The target was the transcriptional regulator MraZ from Nitrosospira multiformis.

Target sequence: MFRGGTPVSLDNKGRLAVPARYRETLISLCAGHLIVTADPSKCLLIYPQPVWEPIEQKLNSLSSFNPQTRSLQRLLVGNACDVEMDGVGRILVPPSLRAFAGLNKEVVLVGQGAKFELWDSEKWNLQMESALAFRDGIPQELEGFSL

Starting minibinder sequence: GPLTPEQRRQIRAIAADAERIKRAAEGYIAELYSKLERVGADSPAGKKALRLIRSELNAASNLAPYLIDQVEEVIRSENQ

The predicted pose of the binder on its target:
Amino acid sequence: MFRGGTPVSLDNKGRLAVPARYRETLISLCAGHLIVTADPSKCLLIYPQPVWEPIEQKLNSLSSFNPQTRSLQRLLVGNACDVEMDGVGRILVPPSLRAFAGLNKEVVLVGQGAKFELWDSEKWNLQMESALAFRDGIPQELEGFSL
Amino acid sequence: GPLTPEQRRQIRAIAADAERIKRAAEGYIAELYSKLERVGADSPAGKKALRLIRSELNAASNLAPYLIDQVEEVIRSENQ
Repeated sequence: MFRGGTPVSLDNKGRLAVPARYRETLISLCAGHLIVTADPSKCLLIYPQPVWEPIEQKLNSLSSFNPQTRSLQRLLVGNACDVEMDGVGRILVPPSLRAFAGLNKEVVLVGQGAKFELWDSEKWNLQMESALAFRDGIPQELEGFSL
Repeated sequence: GPLTPEQRRQIRAIAADAERIKRAAEGYIAELYSKLERVGADSPAGKKALRLIRSELNAASNLAPYLIDQVEEVIRSENQ
């Protein structure tokens, strides 16, 4: 569905223009209603609202004494912010979330299936360098998966 | 016992993140509060400003427990 990284710039207010190729799909899927939240990798996640709702319901239904699960619930659900794409295709990235992700003027919007990740450009370049230099091989979830 | 140099670096980085988030939230809330004073709390623009203040306060207050968890993880690290 959504694929690839698109370099974009934040303006002085913290708005970004959603790439034109995604705008019609986002209007059709969610009327431009999006959810922005924080990720442990220090990037932001951006979901169309209908994609987010089942994820939020599942996260809220988890009852756990596991501290890692509680920490993830606080981060993902506790920081979820409703944002709307405006008439010219821009969204405002909330200031606390921009600060959390260390977003400067130059960012990368990365399509990943049904959602986006929003990265500072320098951090994204570091992520790509780390992926190319695999230290422990392919992640366990992908063992047996052929590229 | 004393923190390792790596633990000190990680905790300083977390503290720097917390300070950046706090400043961003304070700045935006101050902007919204100034708008609220100008337009009045009962106006449509004032009600929107109040919702945005609440949203920003909620985000900042939910990031604080996450950062505390990160500090605790640094202290518990097996690789000192």

Every structure and binding outcome described here was predicted by computation, not measured.

## Variant 1: R20->P

The starting design served as the first template, the best design so far. R20->P replaced an arginine in binder helix 1 that only grazed target A99. With this swap, affinity was expected to decrease. The variant could not be placed reliably on the target. Proline lacks a backbone amide hydrogen and probably disturbed the helix.

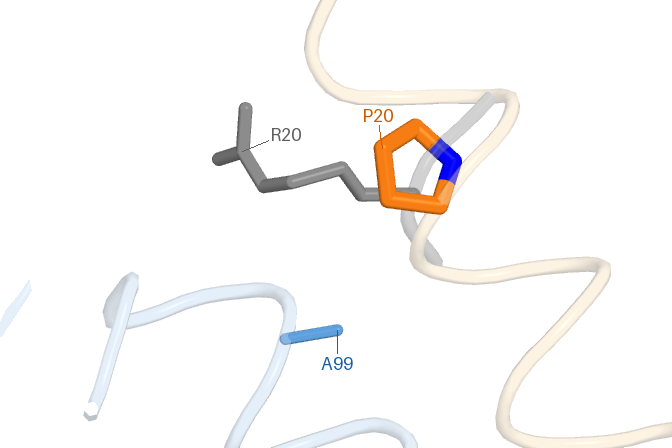
R20->P beside target A99, with the old side chain in gray, the new one in orange and the target in blue. Throughout, dashed lines are the polar contacts of just the one model drawn; the description keeps to bonds found in a majority of the models.

## Variant 2: E56->R

E56, in binder helix 2, packed against target P95 and S96 and hydrogen-bonded to the serine's backbone and side chain. E56->R appeared detrimental to predicted binding. No dependable pose emerged, but arginine cannot accept hydrogen bonds as a carboxylate does, which likely cost the binder its hold on target S96.

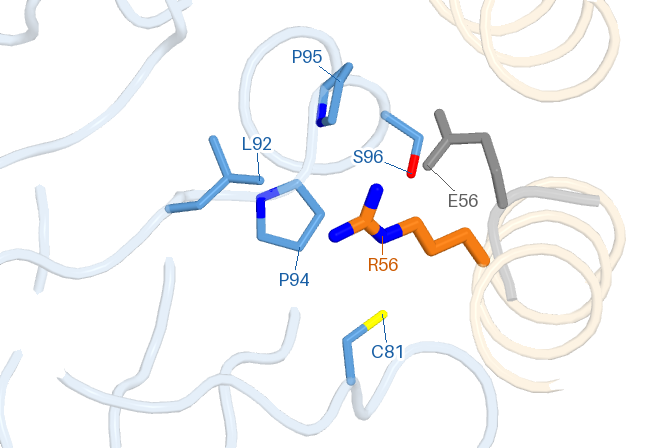
E56->R with target P94, P95 and S96.

## Variant 3: Y28->F

Y28, in binder helix 1, rested on target P95. Following Y28->F, the modelled complex showed essentially unchanged binding, and the template kept tyrosine. The new contacts were uncertain. Either aromatic ring can stack against proline, so the hydroxyl may have mattered little.

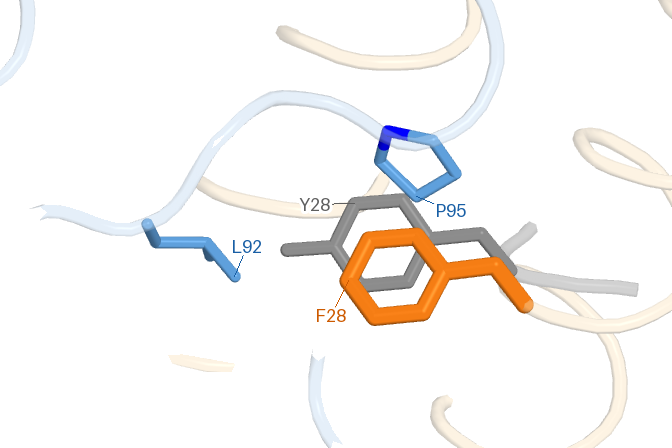
Y28->F near target L92 and P95.

## Variant 4: D17->S/A59->N

Binder D17, in helix 1, formed a salt bridge with target K42, while binder A59, in helix 2, brushed target N79 and S96. The prediction for D17->S/A59->N was enhanced binding, and this variant became the template.

Binder S17 kept only faint contact with target K42, and binder N59 lay loosely against target G78, N79, C81, P94, S96 and L97. Asparagine may have filled this partly polar site better than alanine, although neither swap was tested alone. The salt bridge was apparently dispensable.

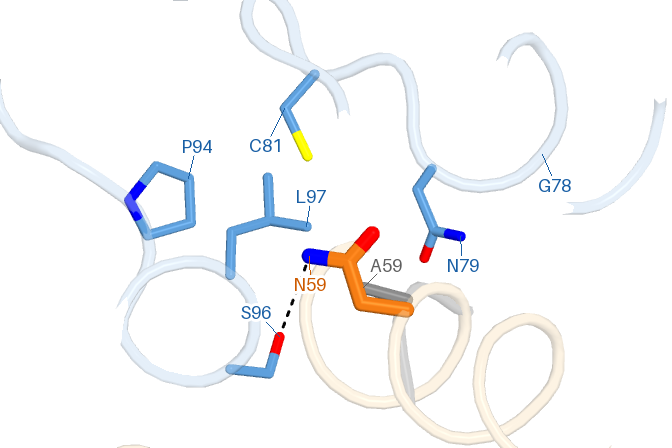
A59->N among target G78, N79, C81, P94, S96 and L97.

## Variant 5: Y28->R

Y28->R exchanged the binder ring lying on target P95 for a flexible, charged side chain. Relative to the template, it made a much poorer predicted binder. Its position on the target was unresolved. Given that phenylalanine had been tolerated, the likely cause was the loss of an aromatic face against the nonpolar proline.

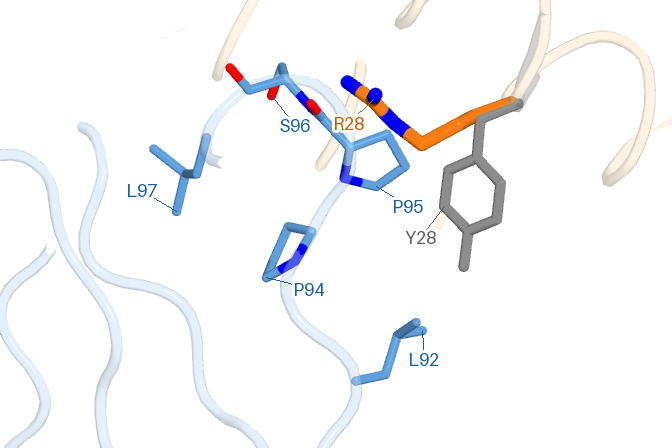
Y28->R, laid onto the earlier design's pose, near target L92, P94 and P95.

## Variant 6: A24->V/Y28->W

Here A24->V/Y28->W was examined, enlarging two residues of binder helix 1 that both leaned on target P95. Predicted binding was diminished, and the template stood. The model gave no trustworthy contacts. Added bulk may have crowded the proline, and valine also favors helices less than alanine does, but the two swaps could not be judged separately.

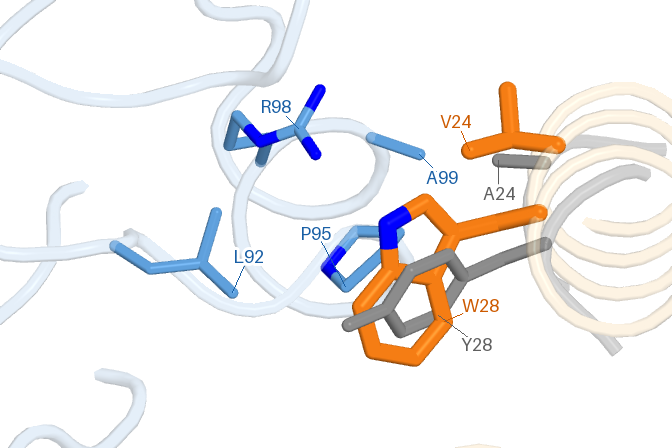
A24->V/Y28->W with target L92, P95, R98 and A99.

## Variant 7: I21->V

I21, in binder helix 1, packed against target A99 and F100. With I21->V, affinity was expected to increase, and the swap entered the template. Valine retained both contacts, while binder R20 lost a hydrogen bond to the backbone of target A99. The contacts did not explain the gain, though the smaller side chain may have fitted more comfortably.

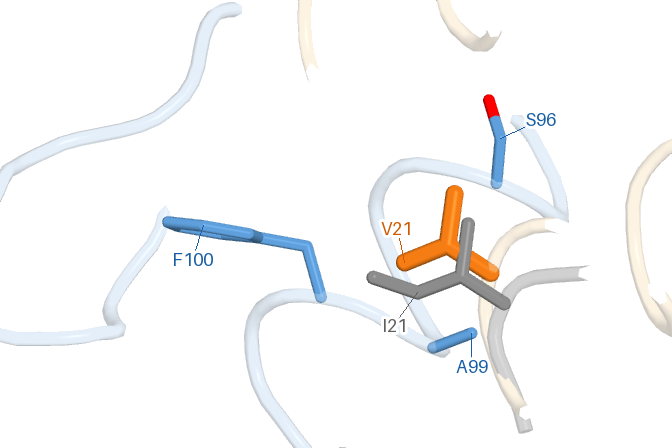
I21->V beside target S96, A99 and F100.

## Variant 8: S17->D/Y28->M

In binder helix 1, S17 skimmed target K42 and F100, and binder Y28 still covered target P95. S17->D/Y28->M appeared strongly detrimental to computed binding.

Aspartate restored the salt bridge to target K42, and methionine maintained contact with target P95, so a plausible set of contacts was no guarantee of a good outcome. A flexible thioether may have been a poor substitute for a ring, or aspartate may itself have been unfavorable.

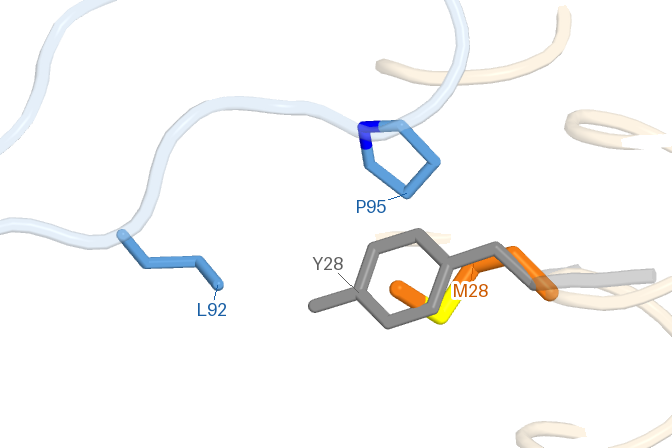
Y28->M near target L92 and P95.

## Variant 9: N59->R

In the current template, N59 of binder helix 2 hydrogen-bonded to target S96. Following N59->R, the modelled complex showed impaired binding. Arginine also bonded to that serine and added packing against target N79, C81, P94 and L97, but binder N58 lost its hydrogen bond to the backbone of target G78. Accommodating a long, charged side chain probably cost more than the extra packing returned.

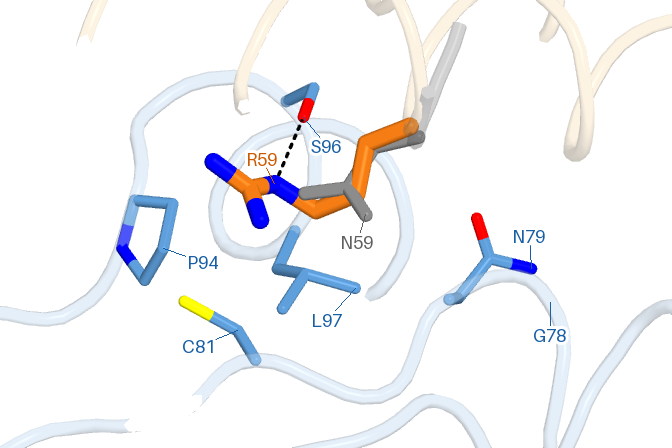
N59->R among target G78, N79, C81, P94, S96 and L97.

## Variant 10: P65->A

P65 sat within binder helix 2, against target R74. The prediction for P65->A was stronger binding, and alanine was carried forward.

The contact with target R74 persisted. Elsewhere, binder L63 reached target L97 and binder R20 regained its bond to the backbone of target A99, while binder N59 lost its bond to target S96. Removing proline probably relaxed the helix and let the interface settle differently.

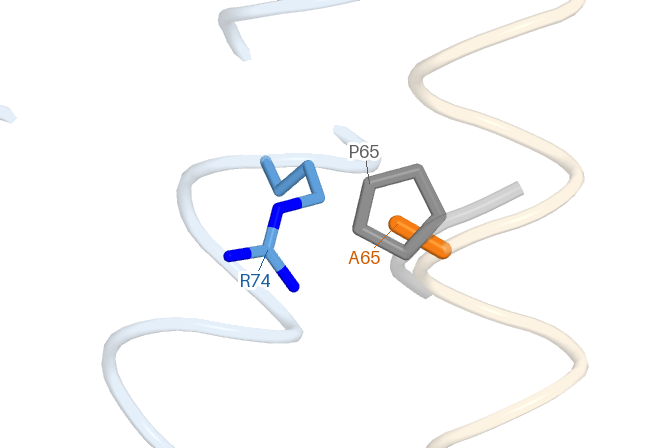
P65->A beside target R74.

## Variant 11: V21->I/N59->H

Binder V21 lay on target A99 and F100, and binder N59 now made only light contacts around target N79 and P94. Relative to the template, V21->I/N59->H made a roughly equivalent predicted binder and was not adopted.

Isoleucine kept valine's contacts. Histidine hydrogen-bonded to target N79 and packed against target N79, C81, P94 and L97, while binder R20 lost its bond to target A99. Since isoleucine had earlier fared worse than valine, a benefit from histidine may have been cancelled out.

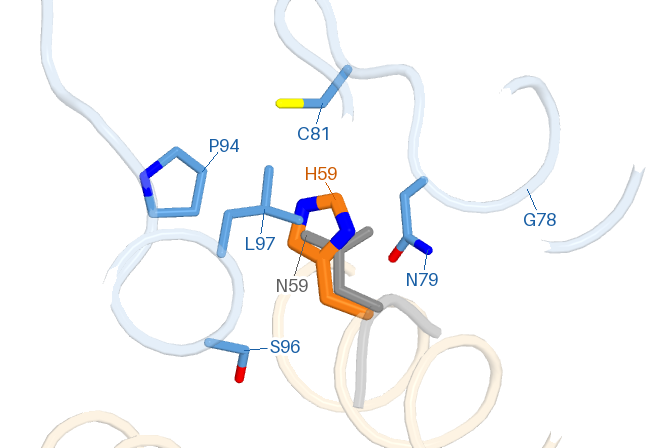
N59->H among target N79, C81, P94 and L97.

## Variant 12: L63->E

Here L63->E was examined, replacing a leucine in binder helix 2 that nestled among target N79, S96, L97 and F100. Predicted binding was greatly diminished. No convincing bound arrangement was found. This largely nonpolar patch probably offered too little compensation for stripping water from a carboxylate.

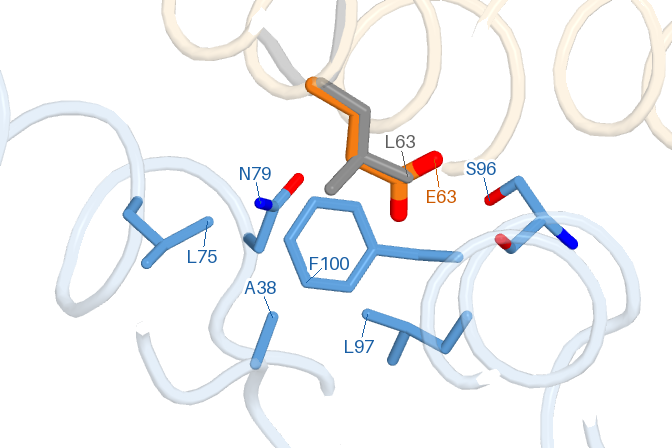
L63->E with target L75, N79, S96, L97 and F100.

## Variant 13: R20->S/Q70->E

R20, in binder helix 1, hydrogen-bonded to the backbone of target A99, whereas Q70, in binder helix 2, had no consistent target contact. With R20->S/Q70->E, affinity was expected to rise, and both swaps joined the template.

Serine only grazed target A99, but binder E70 formed a salt bridge with target K42, and binder Y66 gained packing against target P40. Reaching the lysine from helix 2 may have seated that helix better, although the contribution of each swap remained unknown.

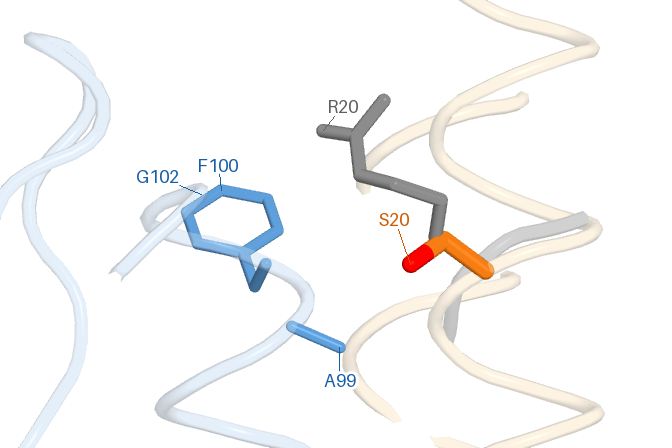
R20->S near target A99, F100 and G102.

## Variant 14: S20->M/A25->F

S20 and A25, both in binder helix 1, made glancing contact with target A99 and S96, respectively. S20->M/A25->F appeared highly detrimental to predicted binding. The larger side chains touched the same residues just as lightly, leaving the decline unexplained by contacts. One possibility was that phenylalanine disturbed packing between the binder's helices.

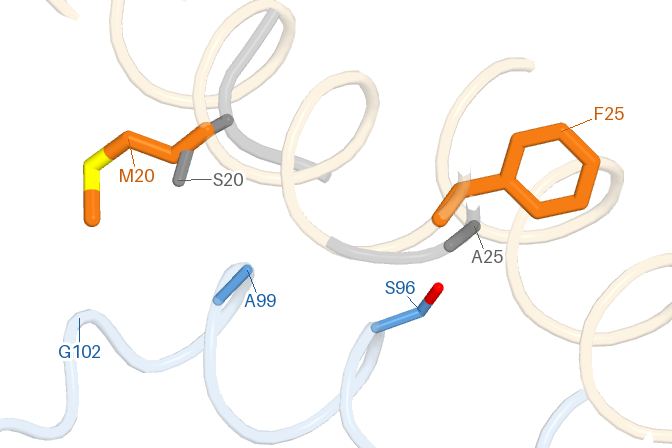
S20->M/A25->F with target S96, A99 and G102.

## Variant 15: V21->M/L67->E

V21, in binder helix 1, packed against target A99 and F100, and L67, in binder helix 2, met the same phenylalanine. Following V21->M/L67->E, the modelled complex showed severely impaired binding.

Methionine preserved valine's contacts. Binder E67 traded the packing on target F100 for a salt bridge with target K42, and binder Y66 lost contact with target P40. The new charge pair probably could not repay the lost nonpolar packing, though extra bulk at binder position 21 may also have contributed.

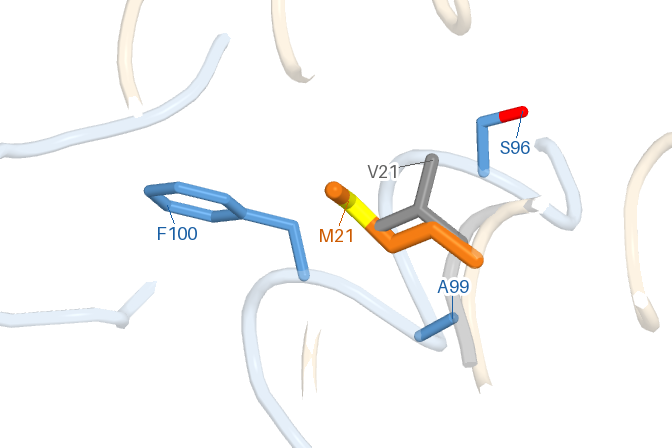
V21->M beside target S96, A99 and F100.

## Variant 16: K22->R/L57->R

Neither K22, in binder helix 1, nor L57, in binder helix 2, made lasting contact with the target. The prediction for K22->R/L57->R was enhanced binding, and the variant became the template. Neither arginine engaged the target steadily, so contacts offered no explanation. An indirect effect on the binder's fold or surface charge was possible.

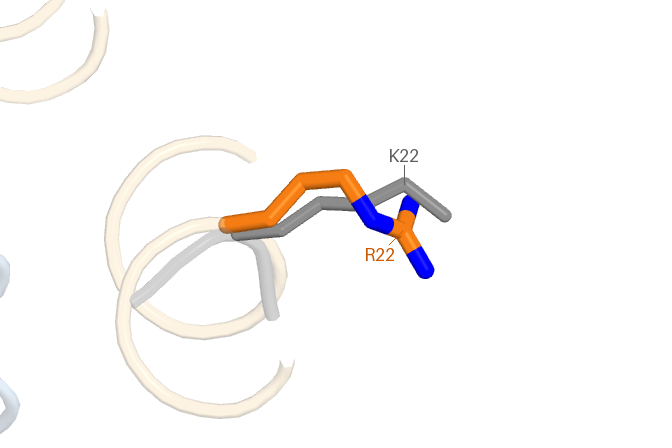
K22->R, with no target residue close enough to be drawn.

## The resulting design

Variant 16 was the best design overall, with far better predicted binding than the start. It carried D17->S/R20->S/I21->V/K22->R/L57->R/A59->N/P65->A/Q70->E.

Final sequence: GPLTPEQRRQIRAIAASAESVRRAAEGYIAELYSKLERVGADSPAGKKALRLIRSERNNASNLAAYLIDEVEEVIRSENQ

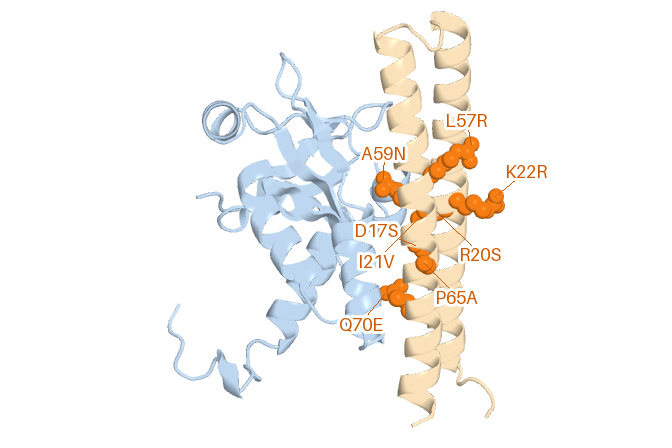
The final complex, with the target in pale blue, the binder in pale orange and side chains that differ from the start as orange spheres.

The predictions favored a nonpolar center in which binder V21, L63, Y66 and L67 gathered around target F100, with valine preferred to isoleucine at position 21. Target P95 was best served by the binder's small A24 and a tyrosine or phenylalanine at position 28.

Polar contacts from helix 2 surrounded this center. Binder E56 hydrogen-bonded to target S96, and binder N58 and N62 to the backbone of target G78. Binder D69 engaged target S71 and R74, and binder E70 paired with target K42. Alanine was preferred to proline at binder position 65. The binder's S17, S20, R22, R57, N59 and E70 all arrived in paired swaps, so their individual value was less certain.

The predictions disfavored proline at the helical sites tested, charge at binder positions 28 and 63, and arginine at 56 or 59. Paired swaps that enlarged binder positions 24 or 25, or put a charge at 67, also fared poorly. In these models, an added salt bridge accompanied better binding only when the template's aromatic and nonpolar packing was preserved.